# Reviewing a minibinder against Leptospira RuvA

A lone tyrosine stood out among the aliphatic, phenylalanine and polar side chains of a largely helical site. The site belonged to the target, a Leptospira protein annotated as Holliday junction DNA helicase RuvA, N-terminal domain protein.

Target sequence: MISGLKGILRKLEVGFVHIETGGITYEVTISFKTYLELKNLPLLKEVQLQIFHSINERGQKLFGFLTEQDKEFFKVMKGLQGIGELTALKILSFFSAEDLYRIVQSGEVKELEKIPKVKGKTSEKIFLR

Starting minibinder, 63 residues in three helices: SEEQRKEFYEALKEFLLFLIDGEGGLSEEEKKEKARKKLKRLREVAGDIDLFEELFKEAKEKQ

Computed backbone of the complex, before any changes:
């Protein structure tokens, strides 16, 4: 099981990243929020991601997160009945575990306005799927 | 209790799914009002149990 990857950022797209380490290039599925954070880095920069290694009868997939908190939040969301891996990633595109904690503790809906809006053709396409 | 735990997770699910998927045809103000109601319910359900704290304990410990 792969729980983390540290390597060279070879490719960055909406929905995935390529990380090269030890002569191997890994394709890692990421949230749109993570994409936005990574796109501010130059290509070929070294990055480190926390990894959830999804293994099932259909195959394998690596999901990548910038923090352990987001990885744990993803695992909690994925464990809810009716929420799959892609929906859990979609939730993380709107807010982190830390954001959600702040919102619920305050009870103020206006705290939702502090979360970067991911509205756009690409984000709406992901959201509607 | 198990009943409280189930109710908390259902409220959490309803809140999160509304935020990311919503209801079509709602104005910005209608979305905010519905979000406020779901948040209020989530806080009410979580108020007497530590399930909310357990869910986010890693976020608190990273300070």
């Amino acid at each position: 099981m792969i729980s983390g990857l540290k390597g060279i950022l070879r490719k960055l797209e909406v929905g995935f990243v390529h990380i090269e380490t030890g002569g191997i290039t890994y394709e890692v599925t990421i949230s749109f929020k993570t994409y936005l954070e990574l796109k501010n880095l130059p290509l070929l920069k070294e990055v480190q991601l926390q990894i959830f290694h999804s293994i099932n009868e259909r195959g394998q997939k690596l999901f990548g997160f910038l923090t352990e908190q987001d990885k744990e939040f993803f695992k909690v969301m994925k464990g809810l009945q009716g929420i799959g891996e892609l929906t859990a990633l979609k939730i993380l595109s709107f807010f982190s575990a830390e954001d959600l904690y702040r919102i619920v503790q305050s009870g103020e809906v206006k705290e939702l306005e502090k979360i970067p809006k991911v509205k756009g053709k690409t984000s709406e396409k992901i959201f509607l799927r | 209790s198990e009943e409280q735990r189930k109710e908390f997770y259902e409220a959490l699910k309803e809140f999160l799914l509304f935020l990311i998927d919503g209801e079509g045809g709602l104005s910005e103000e209608e979305k905010k009002e519905k979000a406020r109601k779901k948040l209020k319910r989530l806080r009410e359900v979580a108020g007497d149990i530590d399930l909310f704290e357990e869910l986010f304990k890693e976020a608190k410990e990273k300070q």

All structures and binding effects here were predicted, so experiments might show otherwise. Each trial was built on and compared with the baseline, the best design up to that point. Edits always refer to the binder, and target residues are identified as such.

## Trial 1: F15L, E28M

F15L with E28M was expected to leave binding as it was. In helix 1, the smaller L15 gave up the phenylalanine's contact with target L100. In helix 2, E28 had only grazed target K117, whereas M28 lay against target L128. One nonpolar contact may have offset the other. Neither edit was kept.

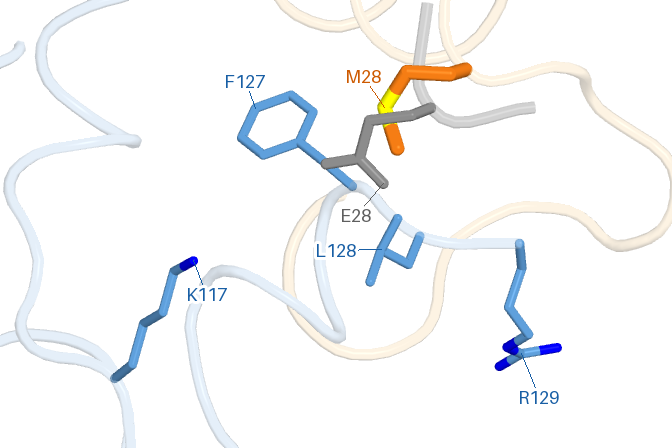
E28M near target K117, F127, L128 and R129, with the old side chain gray, the new one orange and target residues blue. Here and below, any dashes link polar atoms that lie close in one sampled model; a bond that most other predictions lack is treated as absent in the text.

## Trial 2: L19V, A35Y, R36V, F52I

For L19V, A35Y, R36V and F52I together, computed binding came out level with the baseline. In a shifted pose, V19 withdrew from target F95 and L112, while the larger Y35 reached L112. V36 still met target V109, and I52 added target L100 to Y101 and V104. Packing seemed merely redistributed, and the baseline stayed.

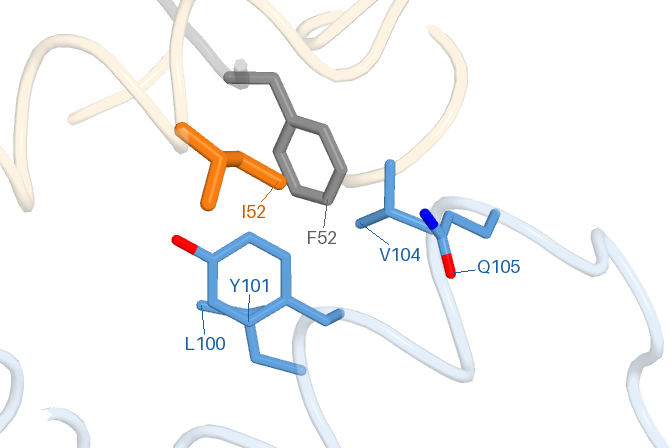
F52I beside target L100, Y101, V104 and Q105.

## Trial 3: A35W, F56D

For A35W and F56D, the model expected binding to hold. Aspartate in helix 3 abandoned the contacts F56 had made with target A97, L100 and Y101, while W35 covered target L112 and V118. The pose shifted, and the tryptophan and new helix 1 contacts may have compensated for the lost ring. The pair was set aside.

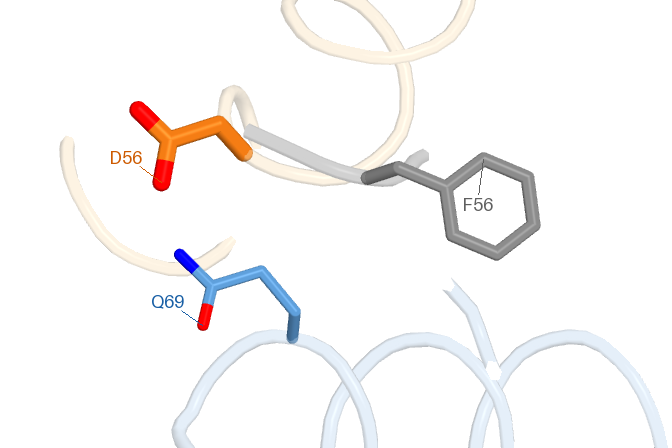
F56D near target Q69, with the old binder laid onto the new pose.

## Trial 4: Y9N, L16R, L17E, A59G

In silico, Y9N, L16R, L17E and A59G lowered affinity sharply. No reliable pose emerged, so the new contacts were unknown. L16 had nestled among target M77, I91, F95 and L100, with L17 against target I83. Putting charges on that nonpolar surface was a plausible cause, although Y9 and A59 had also touched the target. All were discarded.

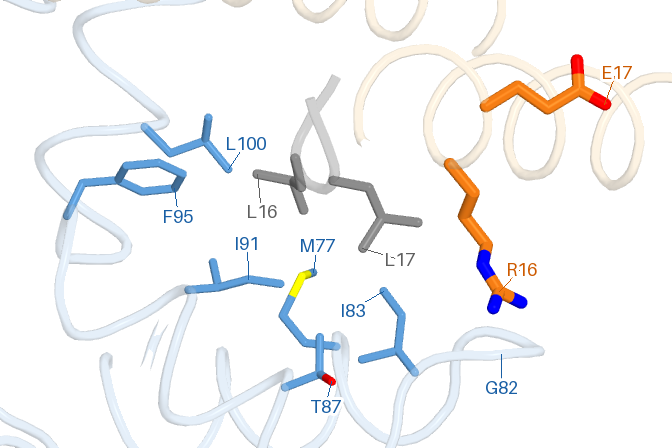
L16R and L17E laid onto the earlier pose, near target M77, I83, I91 and F95.

## Trial 5: Y9R, K13R

The edits were Y9R and K13R, and the predicted hold on the target was tighter. Both helix 1 arginines lay against target L80, as their predecessors had, and R13 also leaned on target Q81. Arginine's long stem can cover a nonpolar residue while its charge stays in water. The pose shifted, bringing binder L12 onto target L80 and binder I49 onto target Y101, which may have contributed. Both edits entered the baseline.

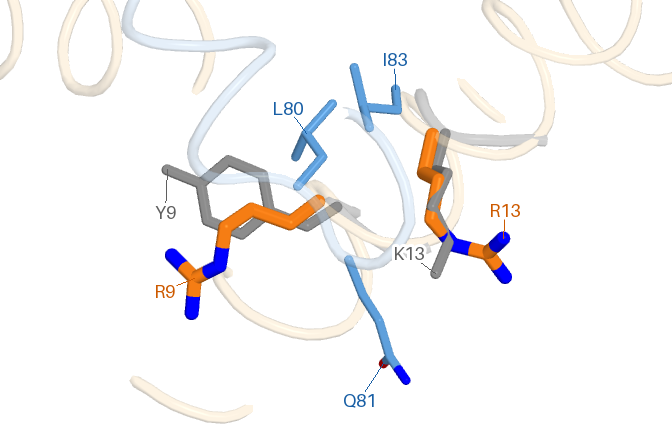
K13R and Y9R beside target L80, Q81 and I83.

## Trial 6: A35L, K40R, F52M, K60R

Carrying A35L, K40R, F52M and K60R, the binder improved in predicted binding. L35 settled against target L112, which alanine had hardly reached. The flexible M52 added target V104 to L100 and Y101, and R60 formed a salt bridge with target E72, where lysine had only rested. R40 had no stable partner. Fuller packing and charge pairing were both credible explanations, and all four edits were carried forward.

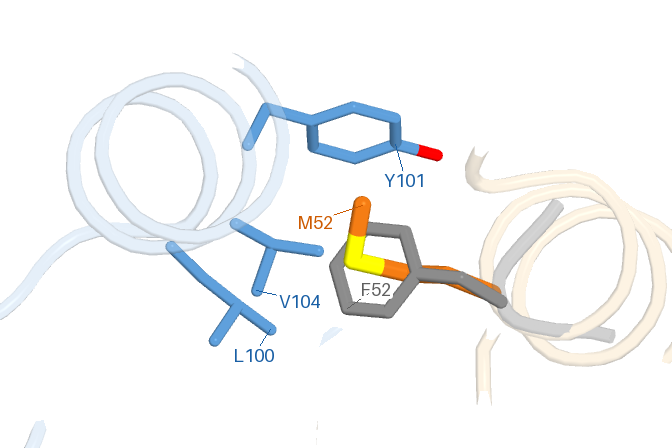
F52M beside target L100, Y101 and V104.

## Trial 7: R13K, M52F, E53F, R60K

R13K, M52F, E53F and R60K were expected to weaken binding. K60 lost the salt bridge to target E72, and binder F52 fell short of target V104. K13 kept a hydrogen bond to the backbone of target Q81, while F53 met target Y101 as glutamate had. The result suggested value in the reverted positions without singling one out. The baseline was retained.

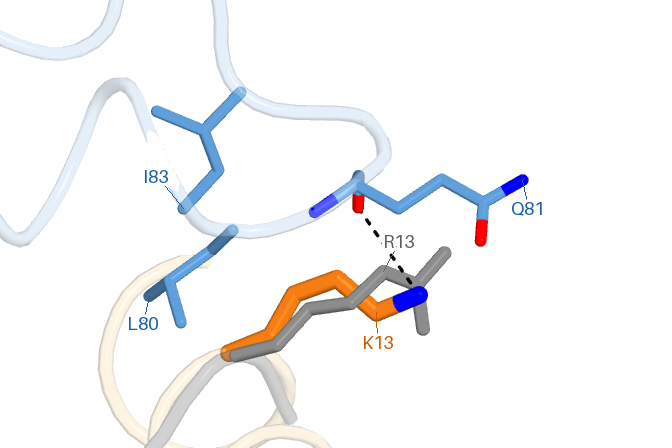
R13K beside target L80, Q81 and I83.

## Trial 8: L12F, L35F, E53Q, K62A

Modelled binding of the L12F, L35F, E53Q and K62A variant was on a par with the baseline. F12 stayed on target L80 and exchanged target L100 for F73 and V104. F35 remained on target L112, and Q53 eased off target Y101. A62 preserved a hydrogen bond to target K75, since that bond used the binder's backbone. The larger rings brought no evident net benefit, and nothing was adopted.

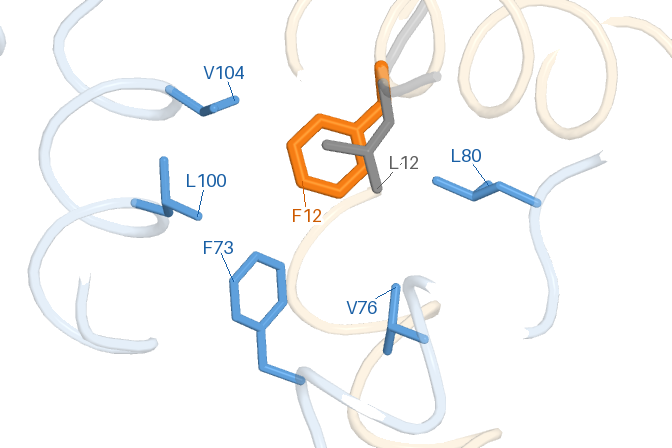
L12F among target F73, V76, L80, L100 and V104.

## Trial 9: L16F, Q63D

For L16F and Q63D, the model expected binding to fall. F16 kept target F73, I91 and F95 and gained L100, but lost M77 and I83. At the binder's tail, D63 acquired a salt bridge with target K75. The flat ring may have fitted this nonpolar patch less well than branched leucine, though the edits were not separated. Both were dropped.

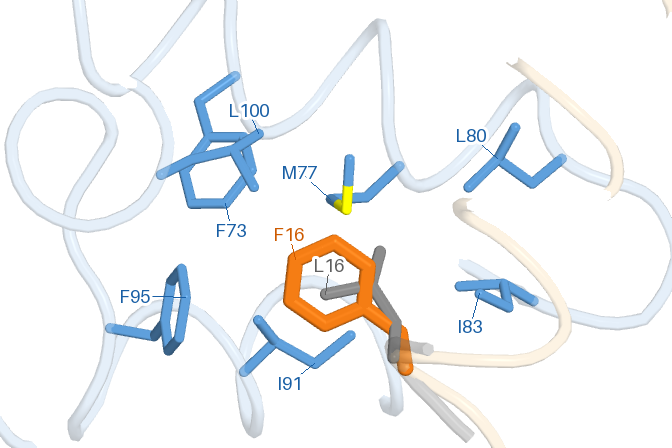
L16F among target F73, M77, I83, I91, F95 and L100.

## Trial 10: I20L, R60V

In silico, I20L with R60V reduced affinity. L20 held on to target K90 and I91 but no longer met F94. V60 touched target Y101 in place of E72 and, being uncharged, could not sustain the salt bridge. That loss echoed trial 7, although the altered branching at position 20 could also have mattered. The baseline stood.

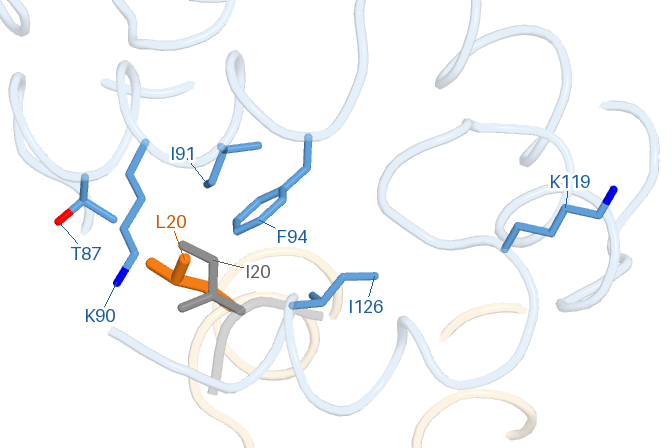
I20L near target T87, K90, I91 and F94.

## Trial 11: L55V, K62S

The edits were L55V and K62S, and the modelled grip on the target tightened. L55 had only skimmed target V76, whereas the shorter V55 sat against it. S62 gave up the backbone hydrogen bond to target K75, leaving a glancing contact. A closer nonpolar fit for helix 3 seemed the likelier explanation, but neither edit was tried alone. Both joined the baseline.

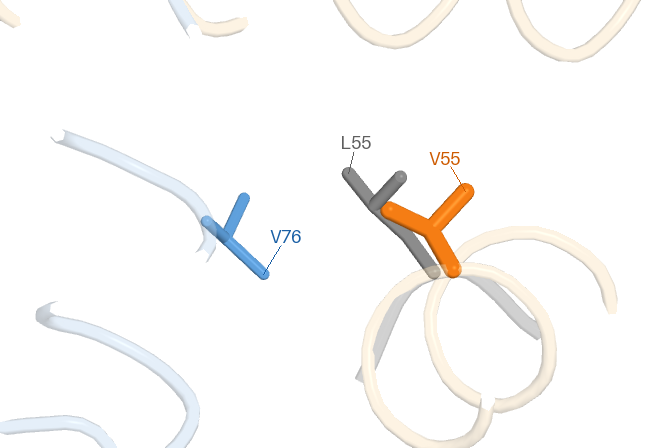
L55V beside target V76.

## Trial 12: R43S, I49Y, E53I, Q63L

Carrying R43S, I49Y, E53I and Q63L, the binder was about unchanged in predicted binding. S43 kept a hydrogen bond to the target backbone at V104 but not Q105. Y49 retained only target Q105, I53 left target Y101, and L63 drew away from target M1 and F52. These contacts appeared dispensable, but the edits were not taken up.

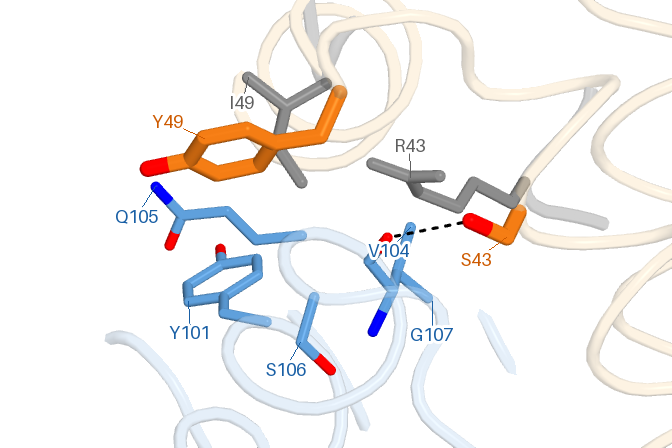
R43S and I49Y near target Y101, V104, Q105 and G107.

## Trial 13: L19V, I20V

L19V with I20V was expected to leave binding much the same. V19 kept target F95 and released F94, which V20 picked up alongside target K90 and I91. The smaller side chains apparently covered a similar surface between them. The baseline did not change.

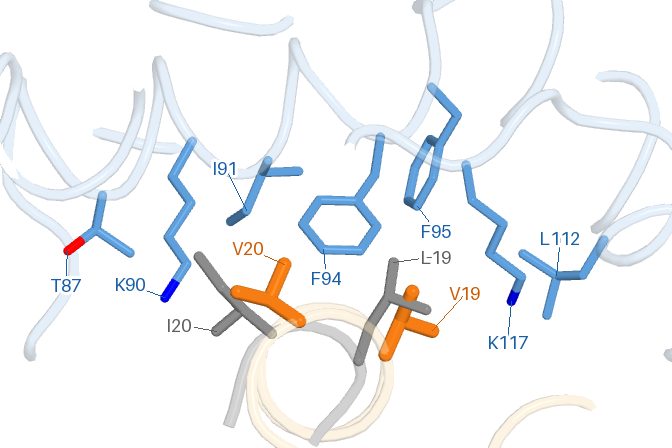
I20V and L19V near target K90, I91, F94 and F95.

## Trial 14: L17V, R36K, E53F, A59V

Computed binding of the L17V, R36K, E53F and A59V variant showed a loss against the baseline. V17, K36 and F53 kept their respective target partners, I83, V109 and Y101. V59 added contacts with target E72, K75 and V76, while binder I49 left target Y101. The contacts did not clearly explain the loss, though valine's weaker preference for helices may have contributed. None was kept.

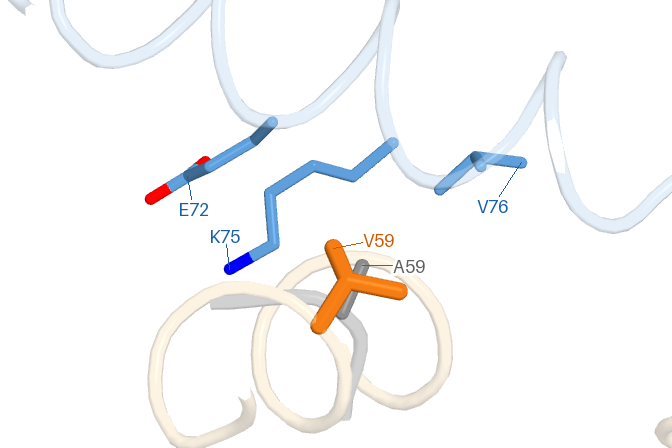
A59V beside target E72, K75 and V76.

## Trial 15: L42V, F56Y

For L42V and F56Y, the model expected binding to fall steeply. V42 still touched target V104. F56 had lain among target E72, F73, V76, L100 and Y101, but Y56 retained only E72, and helix 1 lost contacts too. The added hydroxyl may have been hard to bury in this pose, displacing the ring. The pair was rejected.

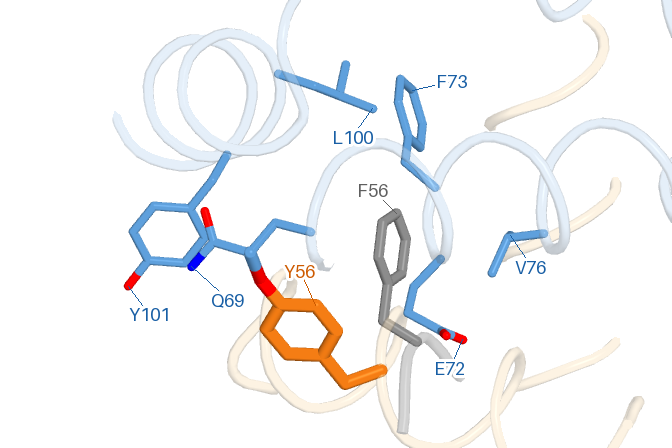
F56Y near target E72, F73, V76, L100 and Y101.

## Trial 16: R9E, R60S

In silico, R9E with R60S lowered affinity. E9 still rested on target L80. S60 touched and hydrogen-bonded to target E72, but the salt bridge was gone. A neutral hydroxyl was probably a poorer partner for that carboxylate, although the charge reversal at position 9 could have shared the cost. The baseline kept both arginines.

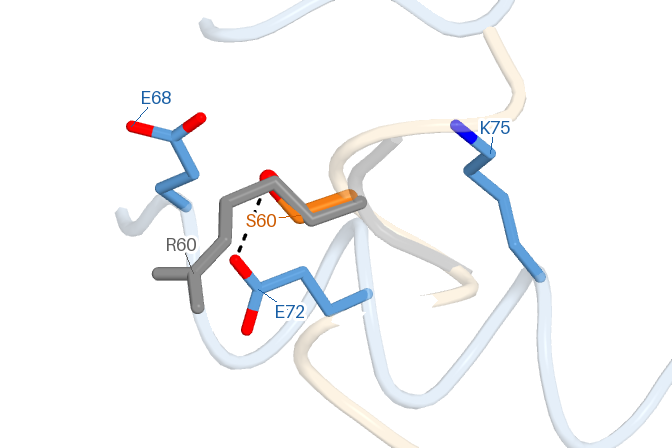
R60S near target E68, E72 and K75.

## Trial 17: V55M, F56L

The edits were V55M and F56L, and the predicted hold was far looser. M55 remained on target V76. L56 kept target E72, F73 and Y101 but lost V76 and L100. Leucine may have underfilled the ring's space, or the longer methionine may have disturbed the seating of helix 3. Neither was carried forward.

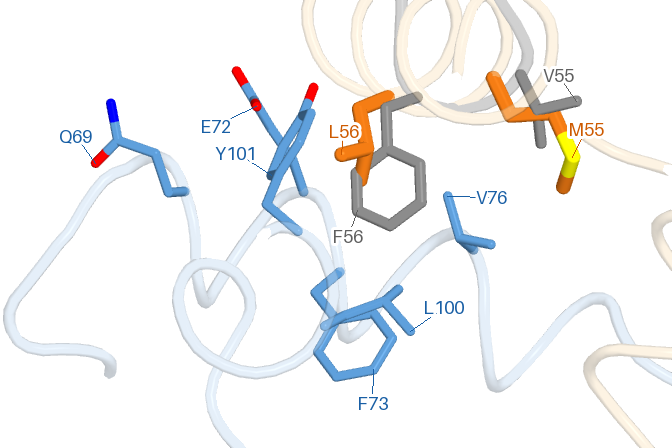
F56L and V55M near target E72, F73, V76, L100 and Y101.

## Trial 18: E14D, L19A, R43K, I49G

Carrying E14D, L19A, R43K and I49G, the binder gained in predicted binding. Position 14 stayed off the interface, A19 kept target F95 without F94, and G49 in the loop relinquished target Y101, V104 and Q105. K43 retained the hydrogen bond to the backbone of target Q105 and lay along S106 and G107.

These mostly reduced contacts did not explain the gain. Helix 2 may have seated better, since binder L35 now reached target V109 and binder L39 reached target E108. All four edits entered the baseline.

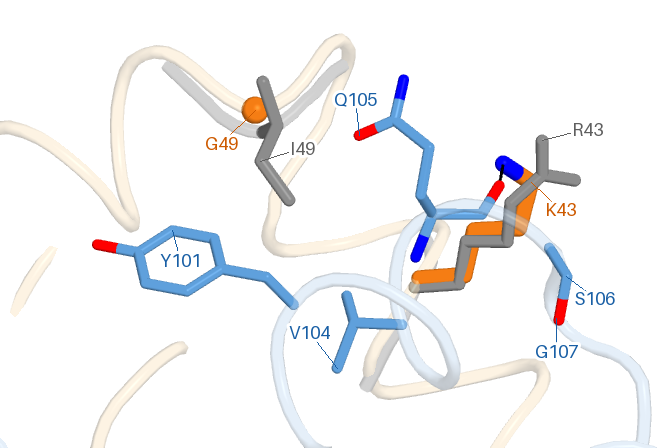
R43K and I49G near target Y101, V104, Q105, S106 and G107.

## Trial 19: L35G, D48K, A59Y, Q63N

L35G, D48K, A59Y and Q63N were expected to weaken binding greatly. G35 lost target V109 and L112, and the salt bridge from binder K32 to target E113 disappeared. Y59 spread over target K75, V76 and G79, while binder V55 came off V76. Positions 48 and 63 had little or no contact before or after. Glycine may have loosened helix 2, and tyrosine may have crowded helix 3. The edits were discarded.

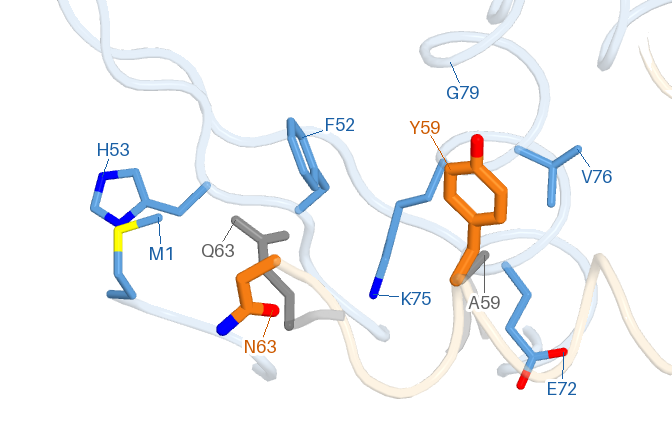
A59Y and Q63N near target F52, K75, V76 and G79.

## What the target wanted from a binder

The best design combined the edits of trials 5, 6, 11 and 18. It had a confidently modelled interface and was predicted to bind far better than the start.

Final sequence: SEEQRKEFREALRDFLLFAIDGEGGLSEEEKKEKLRKKLRRLKEVAGDGDLMEEVFKEARESQ

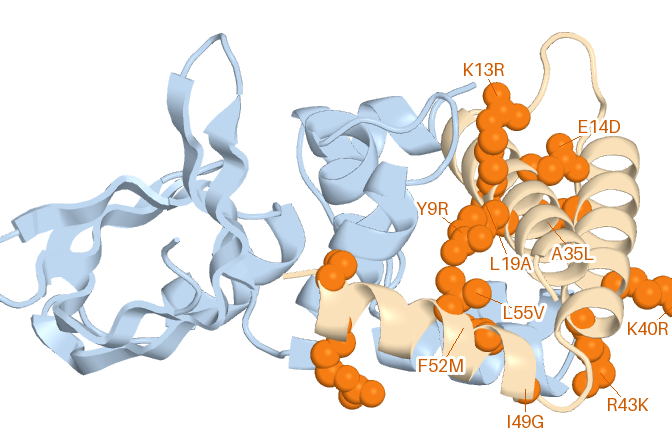
The final complex, with the target pale blue, the binder pale orange and side chains that differ from the start as orange spheres.

The predictions favored a closely fitted nonpolar face across all three helices, although grouped edits left each positional preference an inference. On helix 1, that meant leucine at 16 against target F73, M77, I91 and F95, supported by aliphatic residues at 12, 17 and 20. On helix 2, leucines at 35, 39 and 42 covered target V104, V109 and L112. On helix 3, the favored set was flexible M52 on target Y101, compact V55 on target V76 and aromatic F56 touching both.

Around that face, the predictions favored long basic side chains: R9 and R13 over target L80, K32 paired with target E113, and R60 paired with target E72. Every variant that replaced R60 lost predicted binding. Positions 19, 43 and 49 tolerated smaller residues.

The predictions argued against charges at 16 and 17, a ring at 16, glycine at 35 and anything bulkier than alanine at 59. They also discouraged replacing F56: tyrosine and leucine accompanied large losses, and aspartate broke even only alongside W35 in a shifted pose.